# An antibody Fv against a GYD family protein

The target was a GYD family protein: MPTYAAIATIETGQFQNAQELAAIWGDVRADLEAQDCDLQDAYVLLGERDVLLVFDAPDREAALQASIAAERYGIDMQTMEAMDVEKLGDVVQDL

The starting Fv, numbered sequentially along each chain, was: VH: EVQLVESGGGLVQPGGSLRLSCAASGFKFKAYAMSWVRQAPGKGLEWVSVIWASEPINYADSVKGRFTISRHNSKNTLYLQMNSLRAEDTAVYYCARDFLGMAVWGQGTTVTVSS VL: DIVMTQSPSFLSASVGDRVTITCRASQGINEVDLAWYQQKPGKAPKLLIYAASSLQSGVPSRFSGSGSGTEFTLTISSLQPEDFATYYCQQSKVKSPYTFGQGTKLEIK

Backbone model:
């Protein structure tokens, strides 16, 4: 399955307490699972963006639908296909 | 195959109670929000309630305080407990899988509230 | 509650016609929360369009959706016999009651 990296920002005012924040992230994880995605890592970031997710998805459409669904919770998610640096040599050979 | 099957509809007197069930199969039930939608005879669609995968719940104002949505993830089953039923609750009740629109619906179960 | 108002409520058209149905929201809504459904008598609704303009899998490409803010449209580019049905728009804003439009009945001329 292809790997994706998503950098997310949570809009100010989307939650008032830790319970609401946990529910938002619970629904984000559920949306990934619903699209047959496999969450590898999740990181809280310091700086302008709030979260980095790394996940595998069966295809680009599944990754896109998970990103669109996150907008419903006030999450701006920029999702990018990612490739393992060690596999870069194989891509260059095929060019 | 992805399927939703409602059951538990029937005839009930005003003020009575009824419990609807929705059996899900062919998908990861616990990962989806689930909704109930109803349609009175000859009328349009009316959303009733949603339960999210992380279990926040919302209701239409017309049923709040009388209806309770719940889910049992290990049984792949959604429920709607309907109390203090009124004639205006007479409708076909659909369950639906809710993710970027409601793409999967059951066949509906009919609830008739009449003396 | 966000009120969704469809127009027209009733539409008569011929096979091959281009048909447009409008849905107006009582306040601005996020495009990702807007969906269109088709319903035939005695059947459950069928999702046509989600996120205002995204075509649901298995839905013919003659269906399209557009719009933003308070005004959204469903277009059928060349009407087919199987398209005679009732059409609903719906908004699904998180933490608010979901609402459907009143429906548009499309009949053959």
């Amino acid at each position: 399955m292809p790997t994706y990296a998503a950098i997310a920002t949570i809009e100010t005012g989307q939650f008032q307490n830790a319970q609401e924040l946990a529910a938002i992230w619970g629904d984000v994880r559920a949306d990934l699972e619903a699209q047959d995605c496999d969450l590898q890592d999740a990181y809280v970031l310091l700086g302008e963006r709030d979260v980095l997710l790394v996940f595998d998805a069966p295809d680009r459409e599944a990754a896109l639908q998970a990103s669109i669904a996150a907008e419903r919770y006030g999450i701006d998610m920029q999702t990018m296909e990612a490739m393992d640096v060690e596999k870069l040599g194989d891509v260059v050979q095929d060019l | 195959e992805v399927q939703l099957v409602e059951s538990g509809g029937g005839l009930v007197q005003p003020g009575g109670s009824l419990r609807l069930s929705c059996a899900a199969s062919g998908f990861k039930f616990k990962a989806y929000a689930m909704s109930w939608v109803r349609q009175a005879p000859g009328k349009g669609l009316e959303w009733v309630s949603v339960i999210w995968a992380s279990e926040p719940i919302n209701y239409a104002d017309s049923v709040k305080g009388r209806f309770t949505i719940s889910r049992h993830n290990s049984k792949n089953t959604l429920y709607l407990q309907m109390n203090s039923l009124r004639a205006e609750d007479t409708a076909v009740y659909y369950c639906a899988r809710d993710f970027l629109g409601m793409a999967v619906w059951g066949q509906g179960t009919t609830v008739t509230v009449s003396s | 509650d966000i009120v969704m108002t469809q127009s027209p409520s009733f539409l008569s058209a011929s096979v091959g016609d281009r048909v447009t149905i409008t849905c107006r929201a009582s306040q601005g809504i996020n495009e990702v929360d807007l969906a269109w459904y088709q319903q035939k008598p005695g059947k459950a609704p069928k999702l046509l369009i989600y996120a205002a303009s995204s075509l649901q899998s298995g839905v013919p490409s003659r269906f399209s959706g557009s719009g933003s803010g308070t005004e959204f449209t469903l277009t059928i580019s060349s009407l087919q016999p199987e398209d005679f049905a009732t059409y609903y728009c719906q908004q699904s804003k998180v933490k608010s009651p979901y609402t459907f439009g009143q429906g548009t009945k499309l009949e053959i001329k």

None of these antibodies was made or assayed; structures and binding effects alike are predictions.

## The VH loops

Engineered into the starting design, arginine in place of VH Pro56 and alanine in place of VH Leu100 were predicted to loosen binding greatly. The proline had only grazed target Asp27, but the leucine had packed against target Gln65, Ile68 and Ala69. The variant could not be placed reliably; alanine may have been too short for that patch.

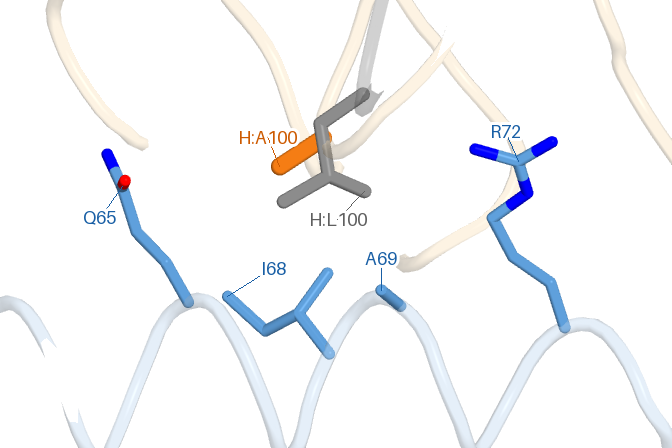
Alanine in place of VH Leu100 near target Gln65, Ile68 and Ala69, with the old side chain gray, the new one orange and target residues blue. These views use one predicted model apiece and draw its polar contacts as dashes; the text counts only contacts that most of the models share.

Asparagine in place of VH Ser54, with leucine in place of VH Phe99, sharply reduced predicted affinity. The serine had hydrogen-bonded to target Asp27 and the Ala23 backbone, while the ring lay against target Asp31, Gln35, Gln65 and Ala69. No dependable complex emerged, and either replacement could have been responsible.

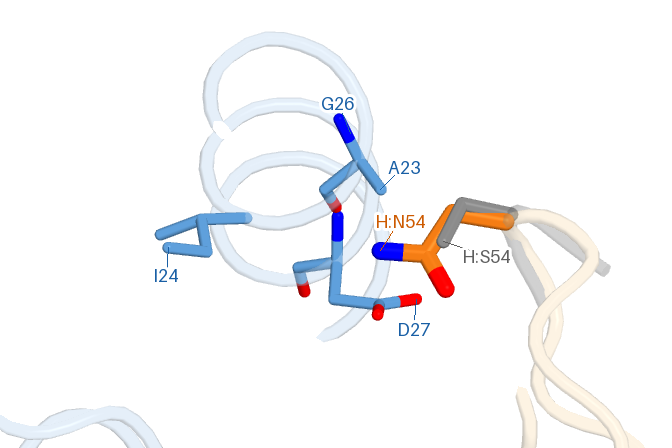
Asparagine in place of VH Ser54, overlaid on the earlier pose near target Ala23 and Asp27.

Against the starting design, a variant with arginines in place of VH Lys28 and VH Ala31 lost heavily on predicted affinity. The lysine had formed a salt bridge with target Asp36, and the alanine had nestled against target Glu33 and Ala34. The new arrangement was uncertain, but arginine may have crowded the alanine's space.

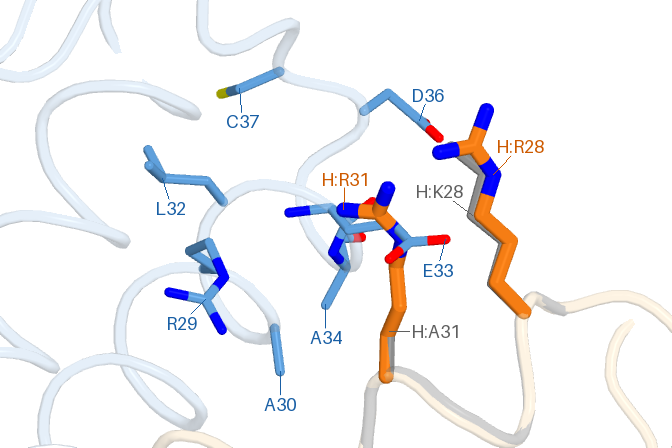
Arginines in place of VH Lys28 and VH Ala31, overlaid on the earlier pose near target Glu33, Ala34 and Asp36.

## Around target Asp27 and Arg72

Phenylalanine in place of VH Trp52 and tyrosine in place of VL Lys95 were predicted to tighten binding greatly. The smaller VH ring kept its contact with target Asp27 but gave up Arg72 and Tyr73. Where lysine had hardly reached the target, tyrosine packed against its Phe15, Glu20 and Tyr73 and hydrogen-bonded to Asp27. A ring tipped with a hydroxyl plausibly suited this partly aromatic, partly acidic surface. Both replacements were carried forward.

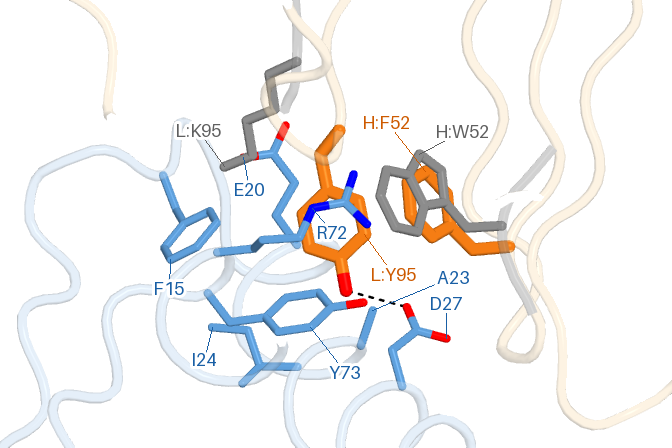
Tyrosine in place of VL Lys95 and phenylalanine in place of VH Trp52, near target Phe15, Asp27 and Tyr73.

Leucine in place of VH Tyr32, with lysine in place of VH Ala53, markedly lowered computed affinity. The tyrosine had packed on target Ala34 and hydrogen-bonded to its backbone, a bond leucine's side chain cannot make. The alanine had only skimmed target Asp27 and Ala30. With no trustworthy pose, the cause remained open.

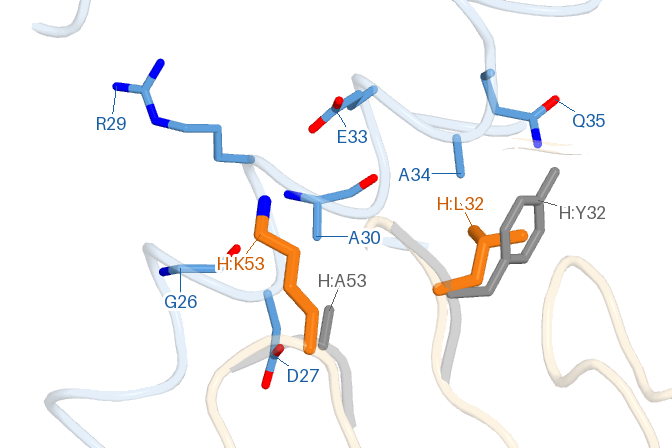
Lysine in place of VH Ala53 and leucine in place of VH Tyr32, overlaid on the earlier pose near target Asp27, Ala30 and Ala34.

Against the best design so far, lysine in place of VL Asn30 and leucine in place of VL Ser54 won on predicted affinity. Asparagine had just brushed target Glu71, whereas lysine hydrogen-bonded to the backbone of target Glu71 and Arg72. Exposed carbonyls near a helix end often welcome a positive charge. The leucine added a faint touch on target Ile68, which serine had lacked. Both were kept.

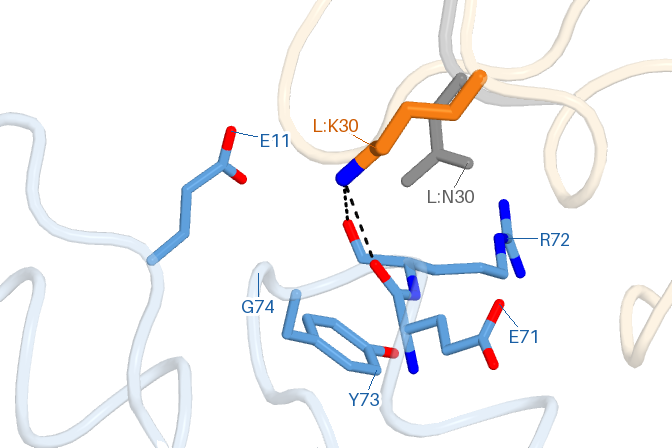
Lysine in place of VL Asn30, near target Glu71 and Arg72.

Engineered into this design, isoleucine in place of VH Tyr32 and tyrosine in place of VL Ser92 were predicted to loosen binding. Isoleucine still packed on target Ala34 but lost the hydrogen bond. The new VL tyrosine retained its backbone bond to target Arg72 and added packing there, evidently without rescuing the pair.

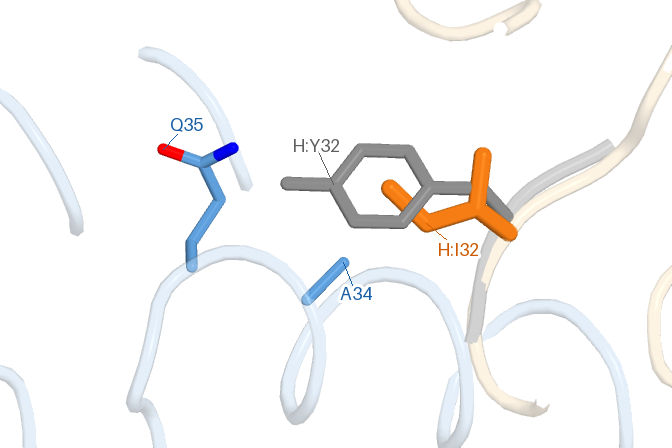
Isoleucine in place of VH Tyr32, near target Ala34 and Gln35.

## The Gln65 helix and its surroundings

Tyrosine in place of VH Leu100, with methionine in place of VL Tyr95, cut predicted affinity severely. The binding mode became unclear. Tyrosine may have been too bulky for the leucine's seat on target Ile68 and Ala69, and methionine lacked the hydroxyl for bonding to target Asp27 and the Ala23 backbone.

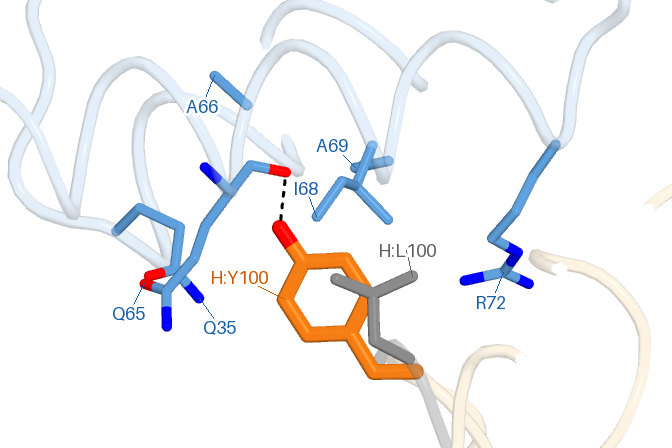
Tyrosine in place of VH Leu100, near target Gln65, Ile68 and Ala69.

Against the best design so far, lysine in place of VL Tyr50 and arginine in place of VL Leu54 roughly tied on predicted affinity. Lysine preserved the framework tyrosine's hydrogen bond to target Gln65, and arginine packed more fully on target Ile68, but VL Lys30 lost its bond to the target Arg72 backbone. Neither replacement was kept.

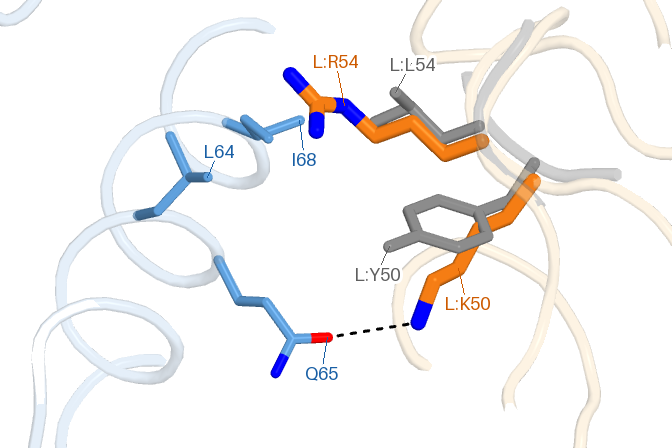
Lysine in place of VL Tyr50 and arginine in place of VL Leu54, near target Gln65 and Ile68.

Tyrosine in place of VH Phe52 and arginine in place of VL Lys30 were predicted to preserve binding, and were not adopted. The VH ring eased away from target Asp27. Arginine exchanged the bond to the target Arg72 backbone for a salt bridge with target Glu11 and a hydrogen bond to Gln14, so gains and losses may have cancelled.

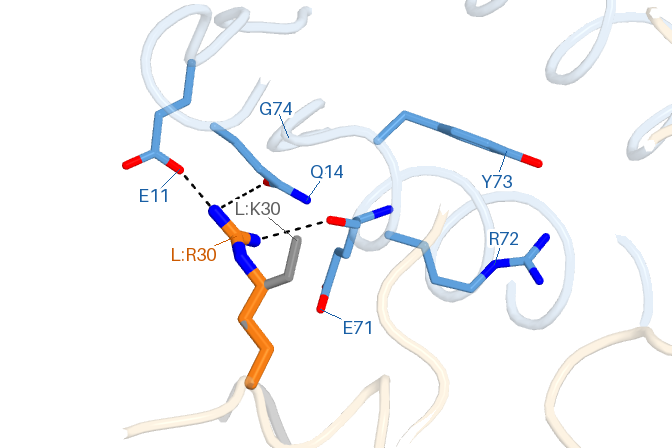
Arginine in place of VL Lys30, near target Glu11, Gln14 and Glu71.

Glycine in place of VH Ala53, with arginine in place of VL Tyr50, greatly reduced modelled affinity. The alanine's backbone had bonded to target Asp27, and the tyrosine to target Gln65. No convincing pose resulted; glycine might have made the loop too flexible, or arginine might have fitted less well than lysine had.

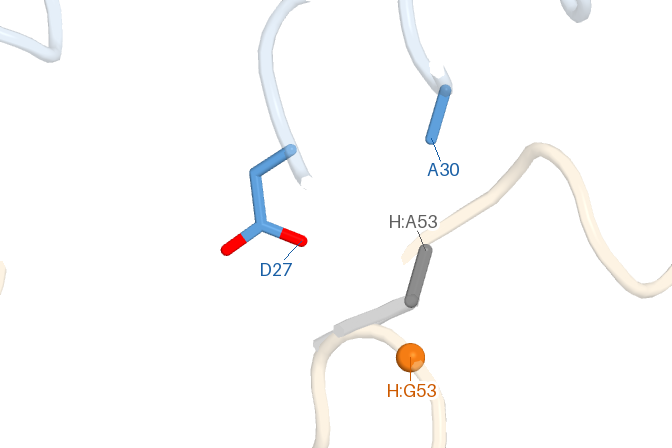
Glycine in place of VH Ala53, overlaid on the earlier pose near target Asp27 and Ala30.

## The CDR-H3 and CDR-L3 contacts

Against the best design so far, arginine in place of VH Phe99 and tyrosine in place of VH Leu100 lost by a wide margin on predicted affinity. Arginine gained a salt bridge with target Asp31 and a hydrogen bond to Gln35, but abandoned Gln65 and Ala69. Tyrosine hydrogen-bonded to target Gln65 and packed on Ile68, Ala69 and Arg72. New polar bonds apparently could not replace the original hydrophobic fit.

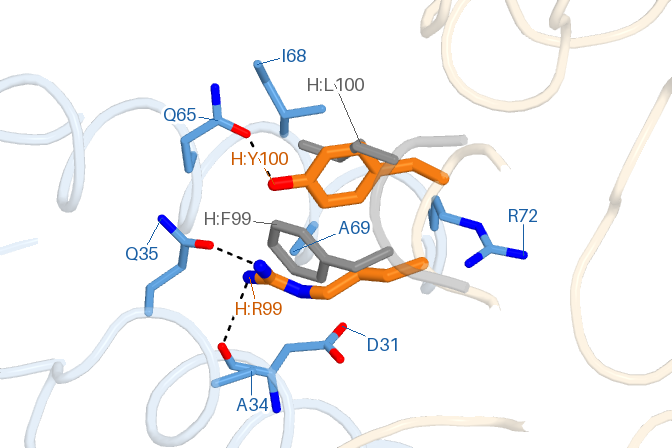
Arginine in place of VH Phe99 and tyrosine in place of VH Leu100, near target Asp31, Gln35, Gln65 and Ile68.

Proline in place of VL Val94 and leucine in place of VL Tyr95 were predicted to weaken binding. Proline packed on target Arg72 and Tyr73 as valine had. Leucine, however, met only target Glu20, losing the Tyr73 contact and the bonds to Ala23 and Asp27, which made it the likelier cause.

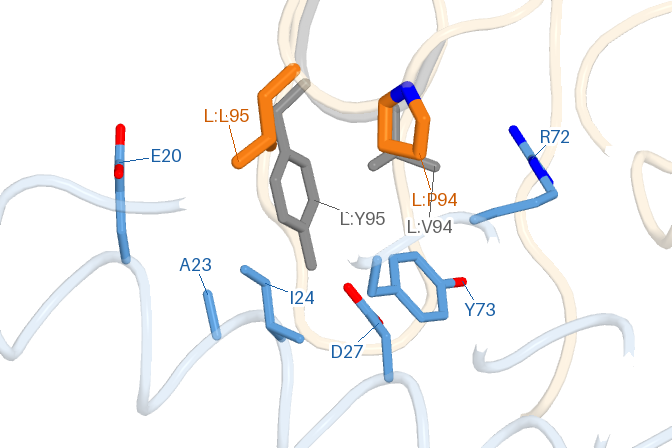
Leucine in place of VL Tyr95 and proline in place of VL Val94, near target Glu20, Asp27 and Tyr73.

Glycine in place of VH Ser54, with isoleucine in place of VH Phe99, lowered predicted affinity steeply. Glycine kept only the backbone bond to target Asp27. Isoleucine touched target Asp31 and Gln35 but not Gln65 or Ala69, suggesting that the ring was needed to span the two helices.

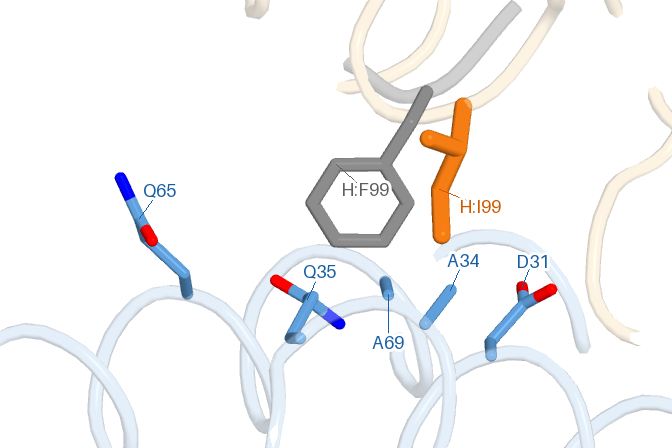
Isoleucine in place of VH Phe99, near target Asp31, Gln35, Gln65 and Ala69.

## CDR-H2 and the Arg72 contacts

Against the best design so far, glycine in place of VH Glu55 and valine in place of VH Pro56 won on predicted affinity. Neither glutamate nor glycine engaged the target steadily, and valine touched target Ala23 less than proline had. VH Ser54 traded its hydrogen bond to that alanine for packing. The contacts did not explain the gain, though removing a negative charge near target Asp27 may have helped. Both replacements were carried forward.

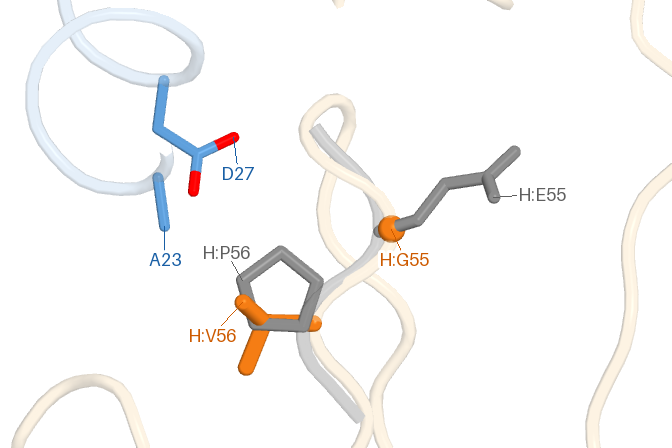
Valine in place of VH Pro56 and glycine in place of VH Glu55, near target Ala23 and Asp27.

Engineered into that design, valine in place of VH Leu100 and glycine in place of VL Asp33 were predicted to leave binding about the same. Valine held target Ile68 and Ala69 but not Gln65. Target Arg72 lost its salt bridges with VL Asp33 and VH Asp98, while gaining a bond to the VH Phe99 backbone. Those bridges thus seemed dispensable here, although the variant was not kept.

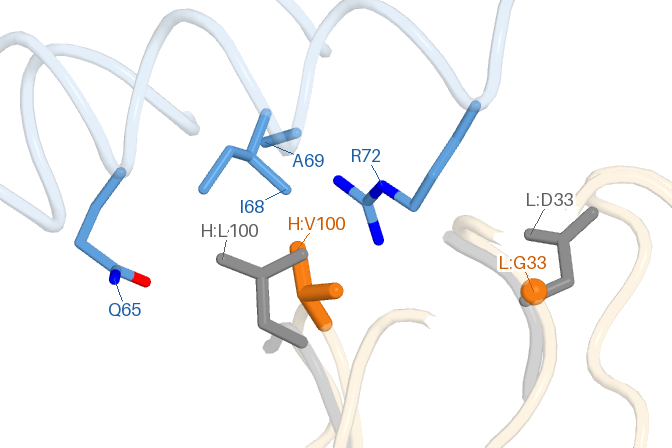
Valine in place of VH Leu100 and glycine in place of VL Asp33, near target Ile68, Ala69 and Arg72.

Arginines in place of VH Ala53 and VL Ser92 reduced predicted affinity. Both retained their backbone bonds, and the VH arginine added packing on target Ala30. The VL arginine, however, sat close to the like charge of target Arg72, a plausible source of repulsion. The salt bridges from VH Asp98 to that residue and from VL Lys30 to target Glu11 disappeared.

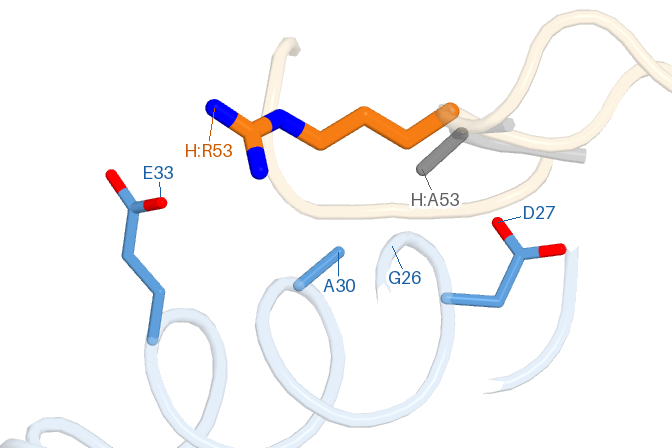
Arginine in place of VH Ala53, near target Asp27 and Ala30.

## What this target wants from a binder

The best design overall carried VH Phe52, Gly55 and Val56 with VL Lys30, Leu54 and Tyr95. It was predicted to bind far better than the start, through a confidently modelled interface: VH: EVQLVESGGGLVQPGGSLRLSCAASGFKFKAYAMSWVRQAPGKGLEWVSVIFASGVINYADSVKGRFTISRHNSKNTLYLQMNSLRAEDTAVYYCARDFLGMAVWGQGTTVTVSS VL: DIVMTQSPSFLSASVGDRVTITCRASQGIKEVDLAWYQQKPGKAPKLLIYAASLLQSGVPSRFSGSGSGTEFTLTISSLQPEDFATYYCQQSKVYSPYTFGQGTKLEIK

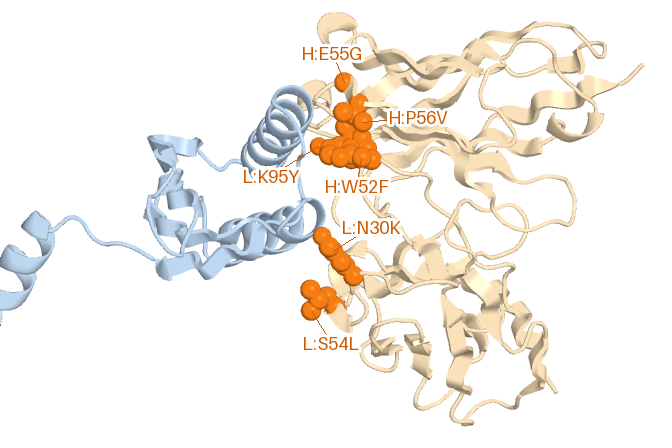
The whole final complex, with the target pale blue, the binder pale orange and side chains that differ from the start as orange spheres.

Replacements came in pairs, so individual roles remained inferences. The predictions favored a hydrophobic center: VH Phe99 spanning target Asp31, Gln35, Gln65 and Ala69, beside a medium aliphatic side chain at VH position 100 on target Ile68 and Ala69. They favored tyrosines that both packed and hydrogen-bonded, at VL position 95 against target Ala23, Asp27 and Tyr73, and at VH position 32 against target Ala34.

Near target Asp27, they favored VH Phe52, Ala53 and Ser54, followed by uncharged residues. At the edges, they favored a positive charge at VL position 30, facing target Glu11 and Glu71, and retaining VH Lys28 by target Asp36. Target Arg72 was best accompanied by acidic or small neighbors, including VL Ser92.

The predictions argued against replacing the rings of VH Phe99, VH Tyr32 or VL Tyr95, against alanine or tyrosine at VH position 100, and against long basic side chains at VH positions 31 and 53 or VL position 92.